# Side-chain replacements in a nanobody against a bacterial cupin

Our starting design is a 115-residue nanobody, modelled against a bacterial cupin domain-containing protein.

Target sequence: MQDSFIKLTDFDKSAIYLTDYSGFSEWERHPAGDELVHVIEGETTLVLLNDGIESKNKLLSGEFLVVPQGVWHRFESPKGLKVLTITPPPTEHSIIKPG

Starting nanobody: QVQLVESGGGLVQAGGSLRLSCAASGFDVSLATMAWYRQAPGKEREWVAAIYVPGGRTKYADSVKGRFTISRDNAKNTVYLQMNSLKPEDTAVYYCYVLSYDDYWGQGTQVTVSA

Predicted structure:
Amino acid sequence: MQDSFIKLTDFDKSAIYLTDYSGFSEWERHPAGDELVHVIEGETTLVLLNDGIESKNKLLSGEFLVVPQGVWHRFESPKGLKVLTITPPPTEHSIIKPG
Amino acid sequence: QVQLVESGGGLVQAGGSLRLSCAASGFDVSLATMAWYRQAPGKEREWVAAIYVPGGRTKYADSVKGRFTISRDNAKNTVYLQMNSLKPEDTAVYYCYVLSYDDYWGQGTQVTVSA
């Protein structure tokens, strides 16, 4: 697996991932369940999309947020982020803001 | 302010090659997913290729796999699309795209592939 996210282990119907990066992600969603997003170091703005409306959620080191099942989201992390996630497969992706 | 300027388009015979450039300003190309789209006359704009963050992974539309290569040159703040083995159906206006805090599109560069 050559993703930027490193799978640490399986966890129930999900997997625990860790990654270290800087930048702006594409849109993602996880139709099978909720995702935990836990900032280990650095910061991110986690952008959730509900019915076309963006909700921007700043997360600092030590903070977390649950992304509800099926909700499109993306990371804005130009200053750098080390993040642990618990993520149920599969993941759907979109480069352009989903409709 | 973010600007994207495409160049390198032109007229080429089938089987030929072109290299498109997308020069970015106001933004670091290493920090966001960047993509190429194209639009032929009378058709919807379609995705062609992307180079992602984190990790720099690339992906391609099935119609261009094995013929096109997207790459990034951080020193020149530029993204490229190397197009080989061109076909008449590749004729389109090619657009560069980035998603940072907002969506940004270039003005496009015309590629015309003659039979």

Numbering is sequential along each chain and follows no antibody scheme. All structures and outcomes here are computed predictions, not measurements.

In the binder's CDR1 loop, Leu31 and Ala32 lie against the target's Ser22 to Phe24 stretch. In CDR2, Tyr52 meets target Glu26 and Ile95, while Pro54 meets Tyr21. In CDR3, Leu99, Ser100 and Tyr101 cover target Phe24, Arg74 and Glu76. Binder Tyr97 and the framework residues Tyr37, Trp47 and Trp105 gather with Ala35 around the target's Ile95 and Ile96.

## Ser100 to Gly

Is the Ser100 to Gly variant expected to bind less well than the starting design?

Result: Yes, much weaker binding is predicted. Serine rests against target Phe24, and its backbone hydrogen-bonds to Arg74. With glycine, the binder has no reliable placement, perhaps because CDR3 becomes too flexible.

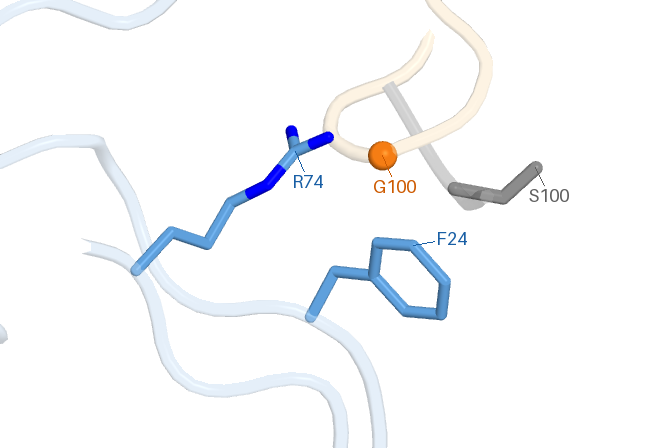
Ser100 to Gly, with the old side chain gray, the new one orange, and target Phe24 and Arg74 blue. These views use one predicted model apiece and draw its polar contacts as dashes; the description keeps to bonds found in a majority of the models.

## Leu31 to Met

Is the nanobody predicted to be a worse binder after Leu31 to Met?

Result: Yes, far worse. Leucine touches target Ser22 and Gly23 and pairs backbones with Phe24. The longer, more flexible methionine may fit this loop poorly, though its complex is too uncertain to tell.

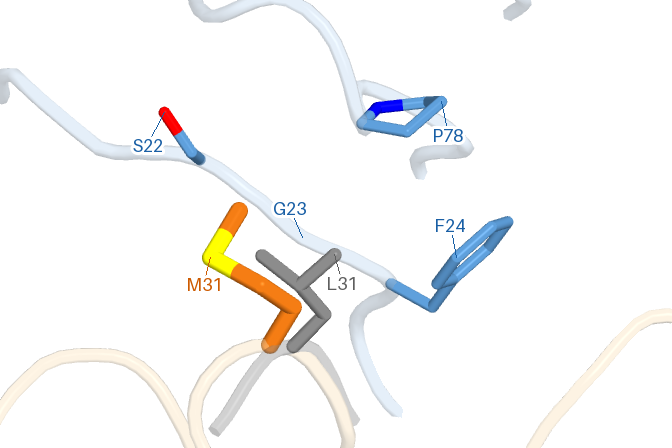
Leu31 to Met, laid onto the earlier pose, near target Ser22, Gly23 and Phe24.

## Tyr97 to Val

Is Tyr97 to Val bad news for predicted binding?

Result: Yes, very bad news. The tyrosine lies against target Ile95 and Ile96. Valine is probably too short to cover them, and no convincing binding arrangement emerges.

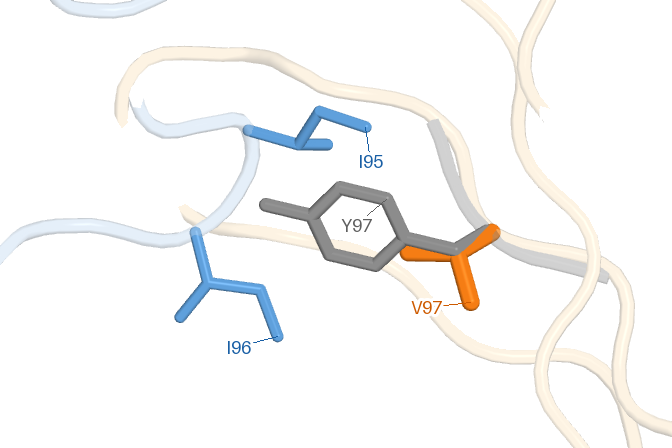
Tyr97 to Val, laid onto the earlier pose, beside target Ile95 and Ile96.

## Ala32 to Val

Is Ala32 to Val expected to weaken binding?

Result: Yes, weaker binding is expected. Alanine sits against target Phe24, where a branched side chain may lack room. The variant's position on the target is uncertain.

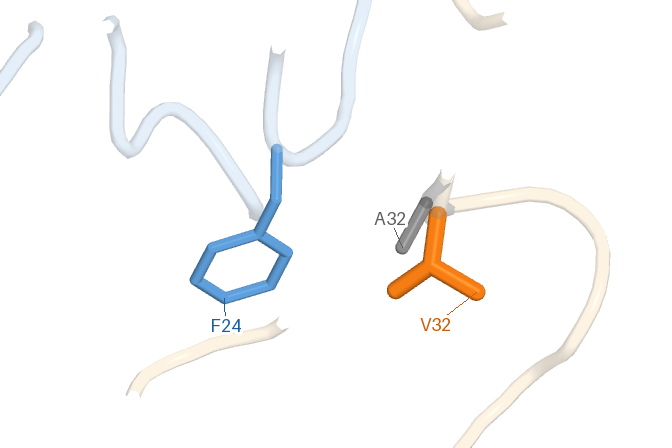
Ala32 to Val beside target Phe24.

## Tyr101 to Leu

Is modelled binding worse after Tyr101 to Leu?

Result: Yes, much worse. Tyrosine contacts target Phe24 and Glu76, an aromatic and polar pair that plausibly suits a ring with a hydroxyl. Leucine has neither feature and yields no dependable complex.

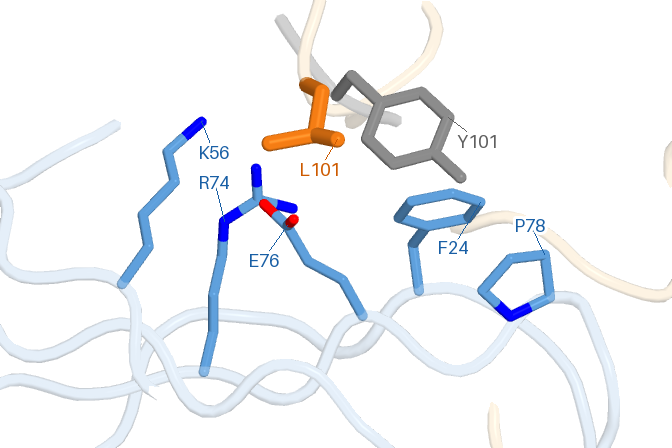
Tyr101 to Leu near target Phe24, Arg74 and Glu76.

## Phe27 to Tyr and Tyr101 to Ala

Is combining Phe27 to Tyr with Tyr101 to Ala bad news for predicted binding?

Result: Yes, very bad news, and the binder cannot be placed with confidence. Its Phe27 has no consistent target contact, so losing Tyr101's contacts with target Phe24 and Glu76 is the likelier cause, though this variant cannot separate the replacements.

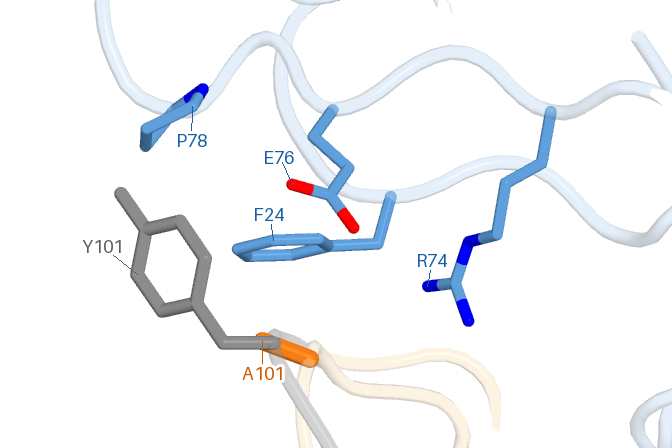
Tyr101 to Ala near target Phe24, Arg74 and Glu76.

## Thr33 to Ile

Is the Thr33 to Ile variant expected to bind less well than the current lead, still the starting design?

Result: No, better binding is predicted, and this becomes the current lead. Threonine only grazes target Phe24, Glu26 and Ile95. Isoleucine settles against Ser25, Glu26 and Ile95, probably filling the space better with its larger nonpolar side chain. The gain comes although binder Ala35 and Trp47 lose contact with target Ile95, and binder Tyr52 with Glu26.

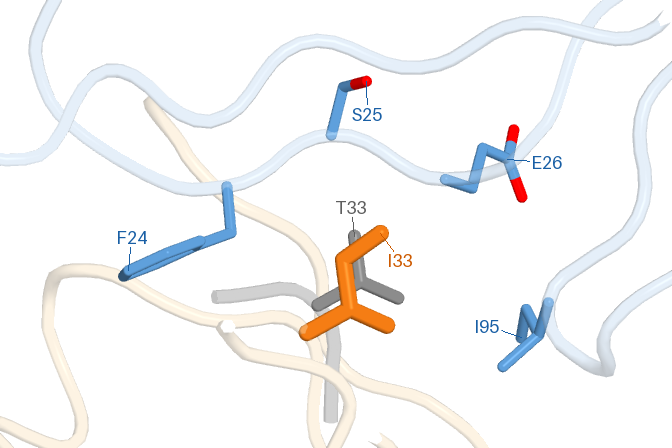
Thr33 to Ile among target Phe24, Ser25, Glu26 and Ile95.

## Leu99 to Gln

Is the nanobody predicted to bind worse than the current lead after Leu99 to Gln?

Result: No, it is predicted to bind better, and Gln99 is kept. Leucine simply leans on target Arg74. Glutamine retains that contact, hydrogen-bonds to target Trp27 and bonds through its backbone to Arg74. These additions apparently outweigh a lost hydrogen bond from binder Tyr97 to the target's Ile95 backbone.

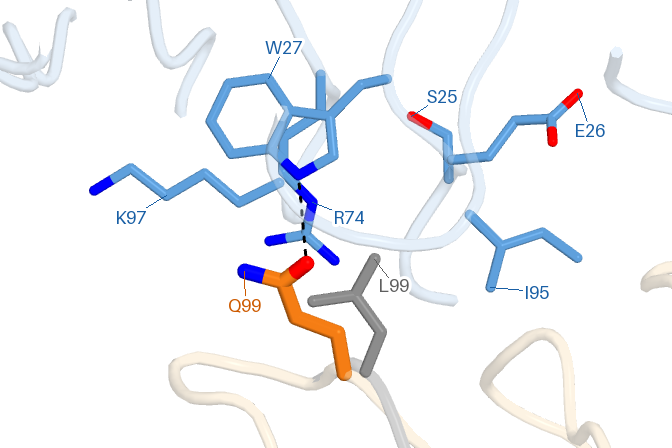
Leu99 to Gln near target Glu26, Trp27 and Arg74.

## Tyr97 to Arg

Is Tyr97 to Arg bad news for modelled binding?

Result: Yes, very bad news. A flexible, charged side chain presumably suits the greasy target Ile95 and Ile96 less than tyrosine's ring does. No trustworthy structure emerges to show new contacts.

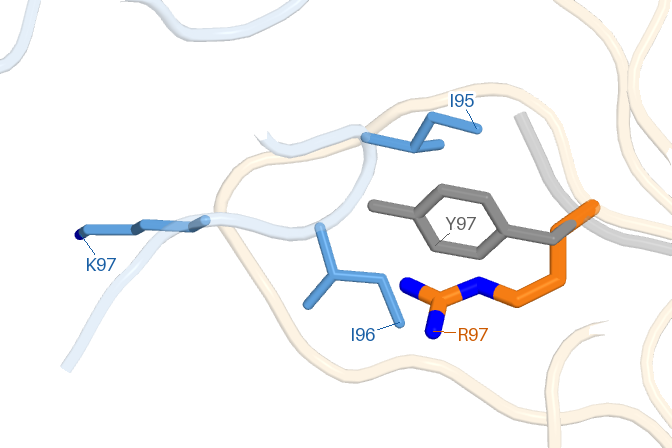
Tyr97 to Arg, laid onto the earlier pose, beside target Ile95, Ile96 and Lys97.

## Ser100 to Ile

Would one expect the Ser100 to Ile variant to bind less well?

Result: No, better binding is expected, and Ile100 joins the current lead. Like serine, it touches target Phe24 and bonds through its backbone to Arg74, but it may offer the ring more nonpolar surface. Binder Tyr52 gains a hydrogen bond to target Glu26, and Ile33's contact with target Ser25 reappears, while binder Ala32 loses its contact with Phe24.

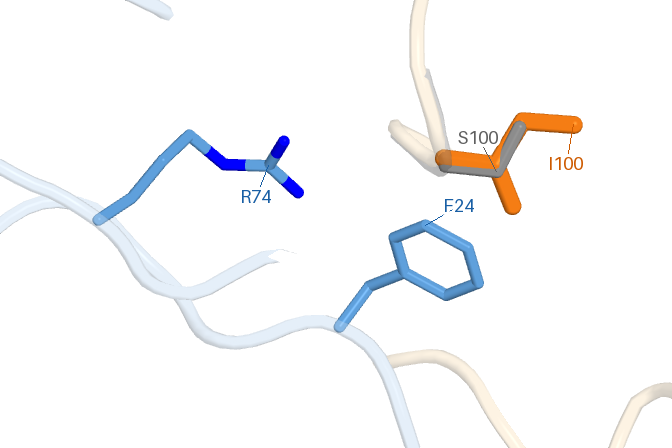
Ser100 to Ile beside target Phe24 and Arg74.

## Tyr97 to Glu

Is computed binding worse after Tyr97 to Glu?

Result: Yes, far worse. Glutamate only brushes target Ile95 and Ile96, which tyrosine covers, and its charge is probably unwelcome there. Binder Trp47 regains contact with Ile95, but that does not compensate.

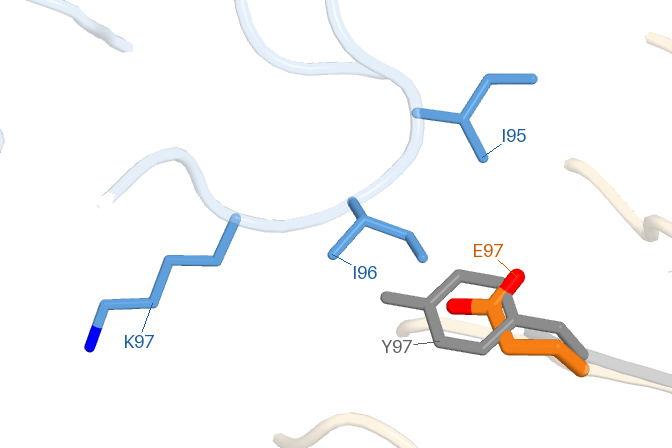
Tyr97 to Glu beside target Ile95, Ile96 and Lys97.

## Tyr97 to Leu

Is Tyr97 to Leu bad news for predicted binding?

Result: Yes, it is. Leucine keeps tyrosine's contact with target Ile96 but loses Ile95, suggesting that being hydrophobic is not enough. A new hydrogen bond from binder Asp103 to the target's Lys97 backbone fails to close the gap.

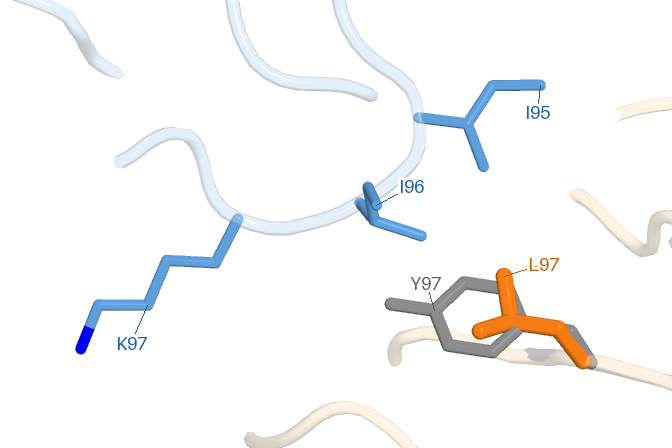
Tyr97 to Leu beside target Ile95, Ile96 and Lys97.

## Ile100 to Phe

Is the Ile100 to Phe variant expected to bind less well than the current lead?

Result: Yes, weaker binding is predicted. The contacts with target Phe24 and Arg74 persist, but binder Leu31 and Pro54 part from target Ser22 and Ser4, respectively. The bulkier ring may nudge the other loops out of place.

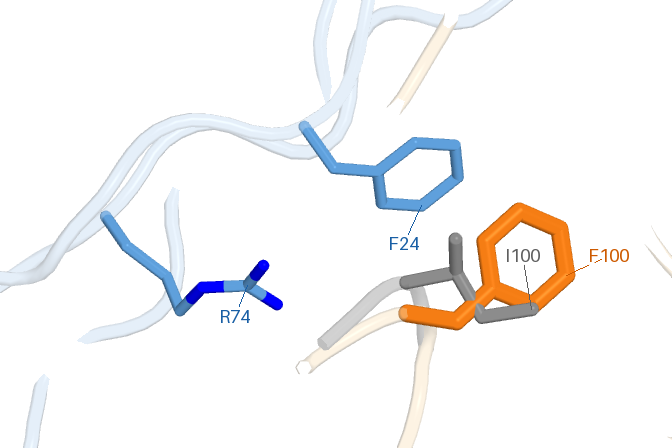
Ile100 to Phe beside target Phe24 and Arg74.

## Tyr52 to Gln and Lys59 to Tyr

Is predicted binding worse after Tyr52 to Gln together with Lys59 to Tyr?

Result: Yes, it is worse. Gln52 still hydrogen-bonds to target Glu26 but lacks tyrosine's packing against it. Lys59 skims target Gln2, whereas Tyr59 finds no regular partner, and binder Ile33 slips off target Ser25. Reduced packing may be the cause, but neither replacement can be blamed alone.

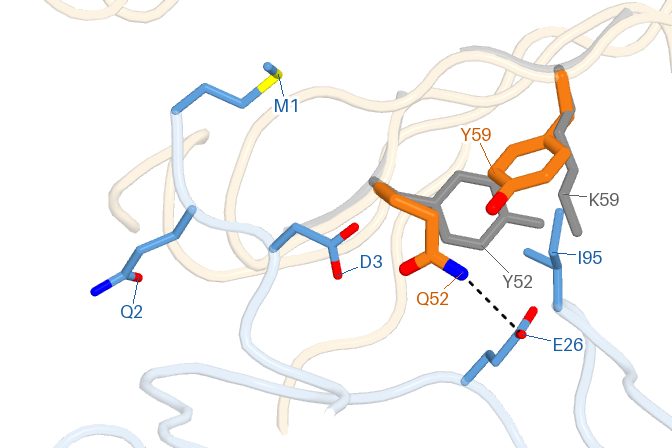
Tyr52 to Gln and Lys59 to Tyr near target Gln2, Asp3, Glu26 and Ile95.

## Leu31 to Val

Is Leu31 to Val bad news for modelled binding?

Result: Yes, it is bad news. Valine preserves the backbone pairing with target Phe24 and rests on that residue, but gives up Ser22 and Gly23, probably for lack of reach. Binder Pro54 also loses target Ser4.

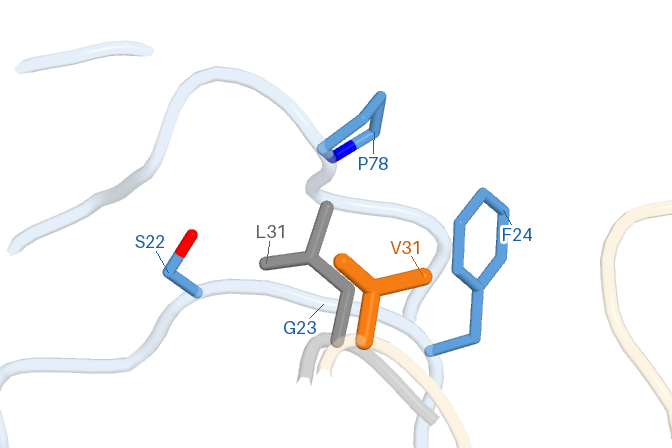
Leu31 to Val near target Ser22, Gly23 and Phe24.

## Tyr97 to His

Is Tyr97 to His expected to weaken binding?

Result: Yes, weaker binding is expected. Histidine, like tyrosine, touches target Ile95 and Ile96. Binder Tyr52 loses its hydrogen bond to target Glu26, while binder Asp103 gains one to the target's Lys97 backbone, so the contacts do not clearly explain the drop.

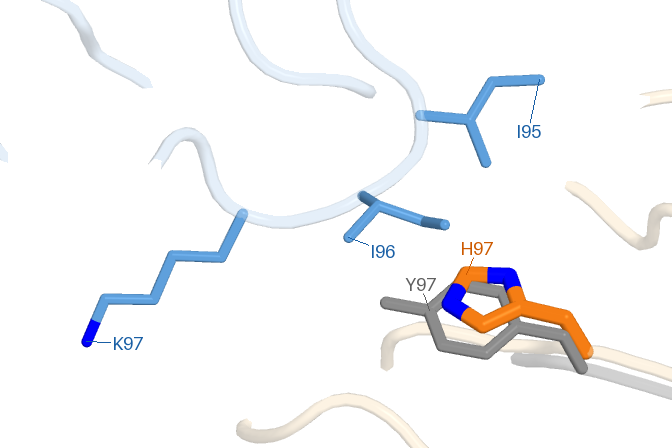
Tyr97 to His beside target Ile95, Ile96 and Lys97.

## Val53 to Ile and Gly55 to Arg

Is the nanobody predicted to be a worse binder after Val53 to Ile and Gly55 to Arg?

Result: No, it is predicted to bind better, and both enter the current lead. Val53 hardly reaches target Met1 and Phe24, and Gly55 makes no lasting contact. Ile53 now lies against target Tyr21 and Gly23 and pairs backbones with Asp3. Arg55 rests on target Asp3 and Ser4, its backbone bonding to Asp3.

The binder's Gly56 and Arg57 backbones also bond to Asp3, and Tyr52 packs against it, although Arg57 loses its salt bridge there. CDR2 seems to grip the target's N-terminal segment more closely, with credit going to the pair jointly.

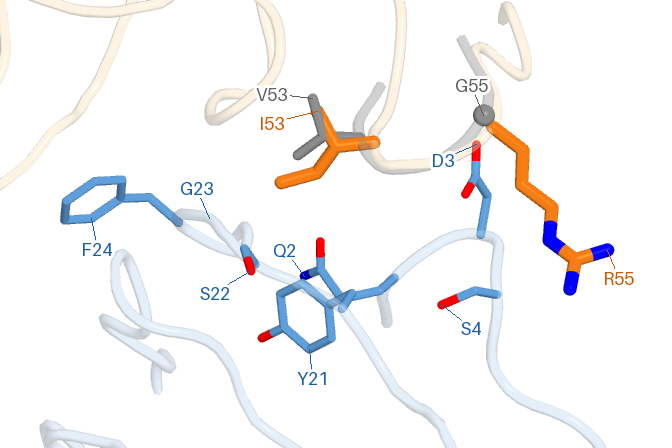
Val53 to Ile and Gly55 to Arg near target Asp3, Ser4, Tyr21 and Gly23.

## Tyr101 to Leu on the current lead

Is Tyr101 to Leu bad news for predicted binding in this new setting?

Result: Yes, though less severely than before. Leucine keeps the contact with target Phe24 but loses Glu76, suggesting that tyrosine's length helps it span both.

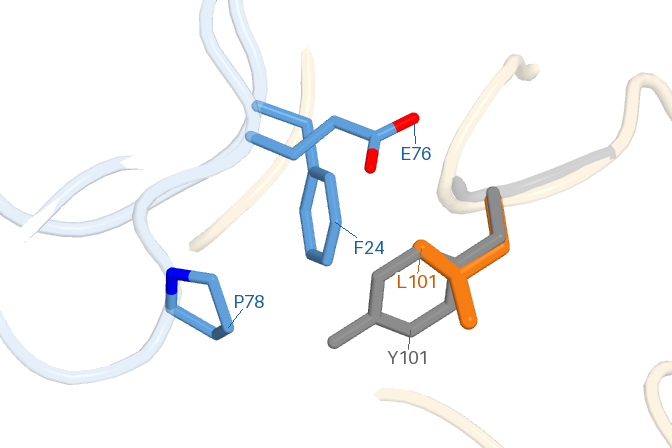
Tyr101 to Leu near target Phe24, Glu76 and Pro78.

## The final design

The best design combines Thr33 to Ile, Val53 to Ile, Gly55 to Arg, Leu99 to Gln and Ser100 to Ile. Its interface is confidently modelled, and it is predicted to bind far better than the start.

Final sequence: QVQLVESGGGLVQAGGSLRLSCAASGFDVSLAIMAWYRQAPGKEREWVAAIYIPRGRTKYADSVKGRFTISRDNAKNTVYLQMNSLKPEDTAVYYCYVQIYDDYWGQGTQVTVSA

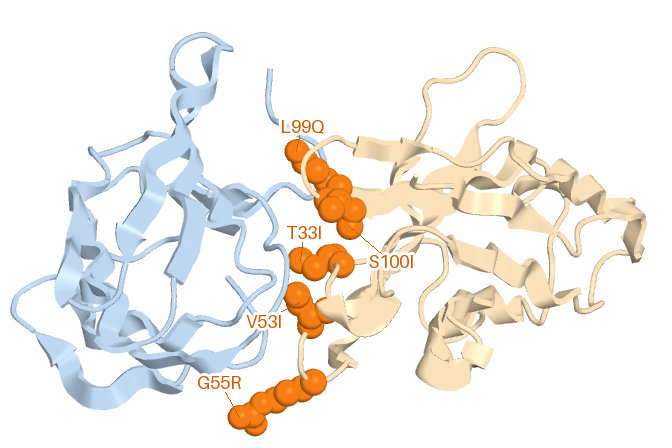
The final complex, with the target pale blue, the binder pale orange and the changed side chains as orange spheres.

## What this target wants

Around the target's Phe24 loop, the predictions favor nonpolar side chains of particular sizes: leucine at binder position 31, alanine at 32, and isoleucine at 33 and 100. They also favor tyrosine at 97, across target Ile95 and Ile96, and at 101, spanning target Phe24 and Glu76.

Hydrogen bonds complete the modelled fit. Binder Gln99 reaches target Trp27, the CDR3 backbone engages target Arg74, and binder Tyr52 both bonds to and packs against target Glu26. With Ile53 and Arg55 together, the CDR2 backbone holds target Asp3.

The predictions disfavor methionine or valine at binder position 31, valine at 32, glycine or phenylalanine at 100, and losing the ring at 101. Every replacement tried at 97 falls short of tyrosine, with valine and the charged side chains faring worst.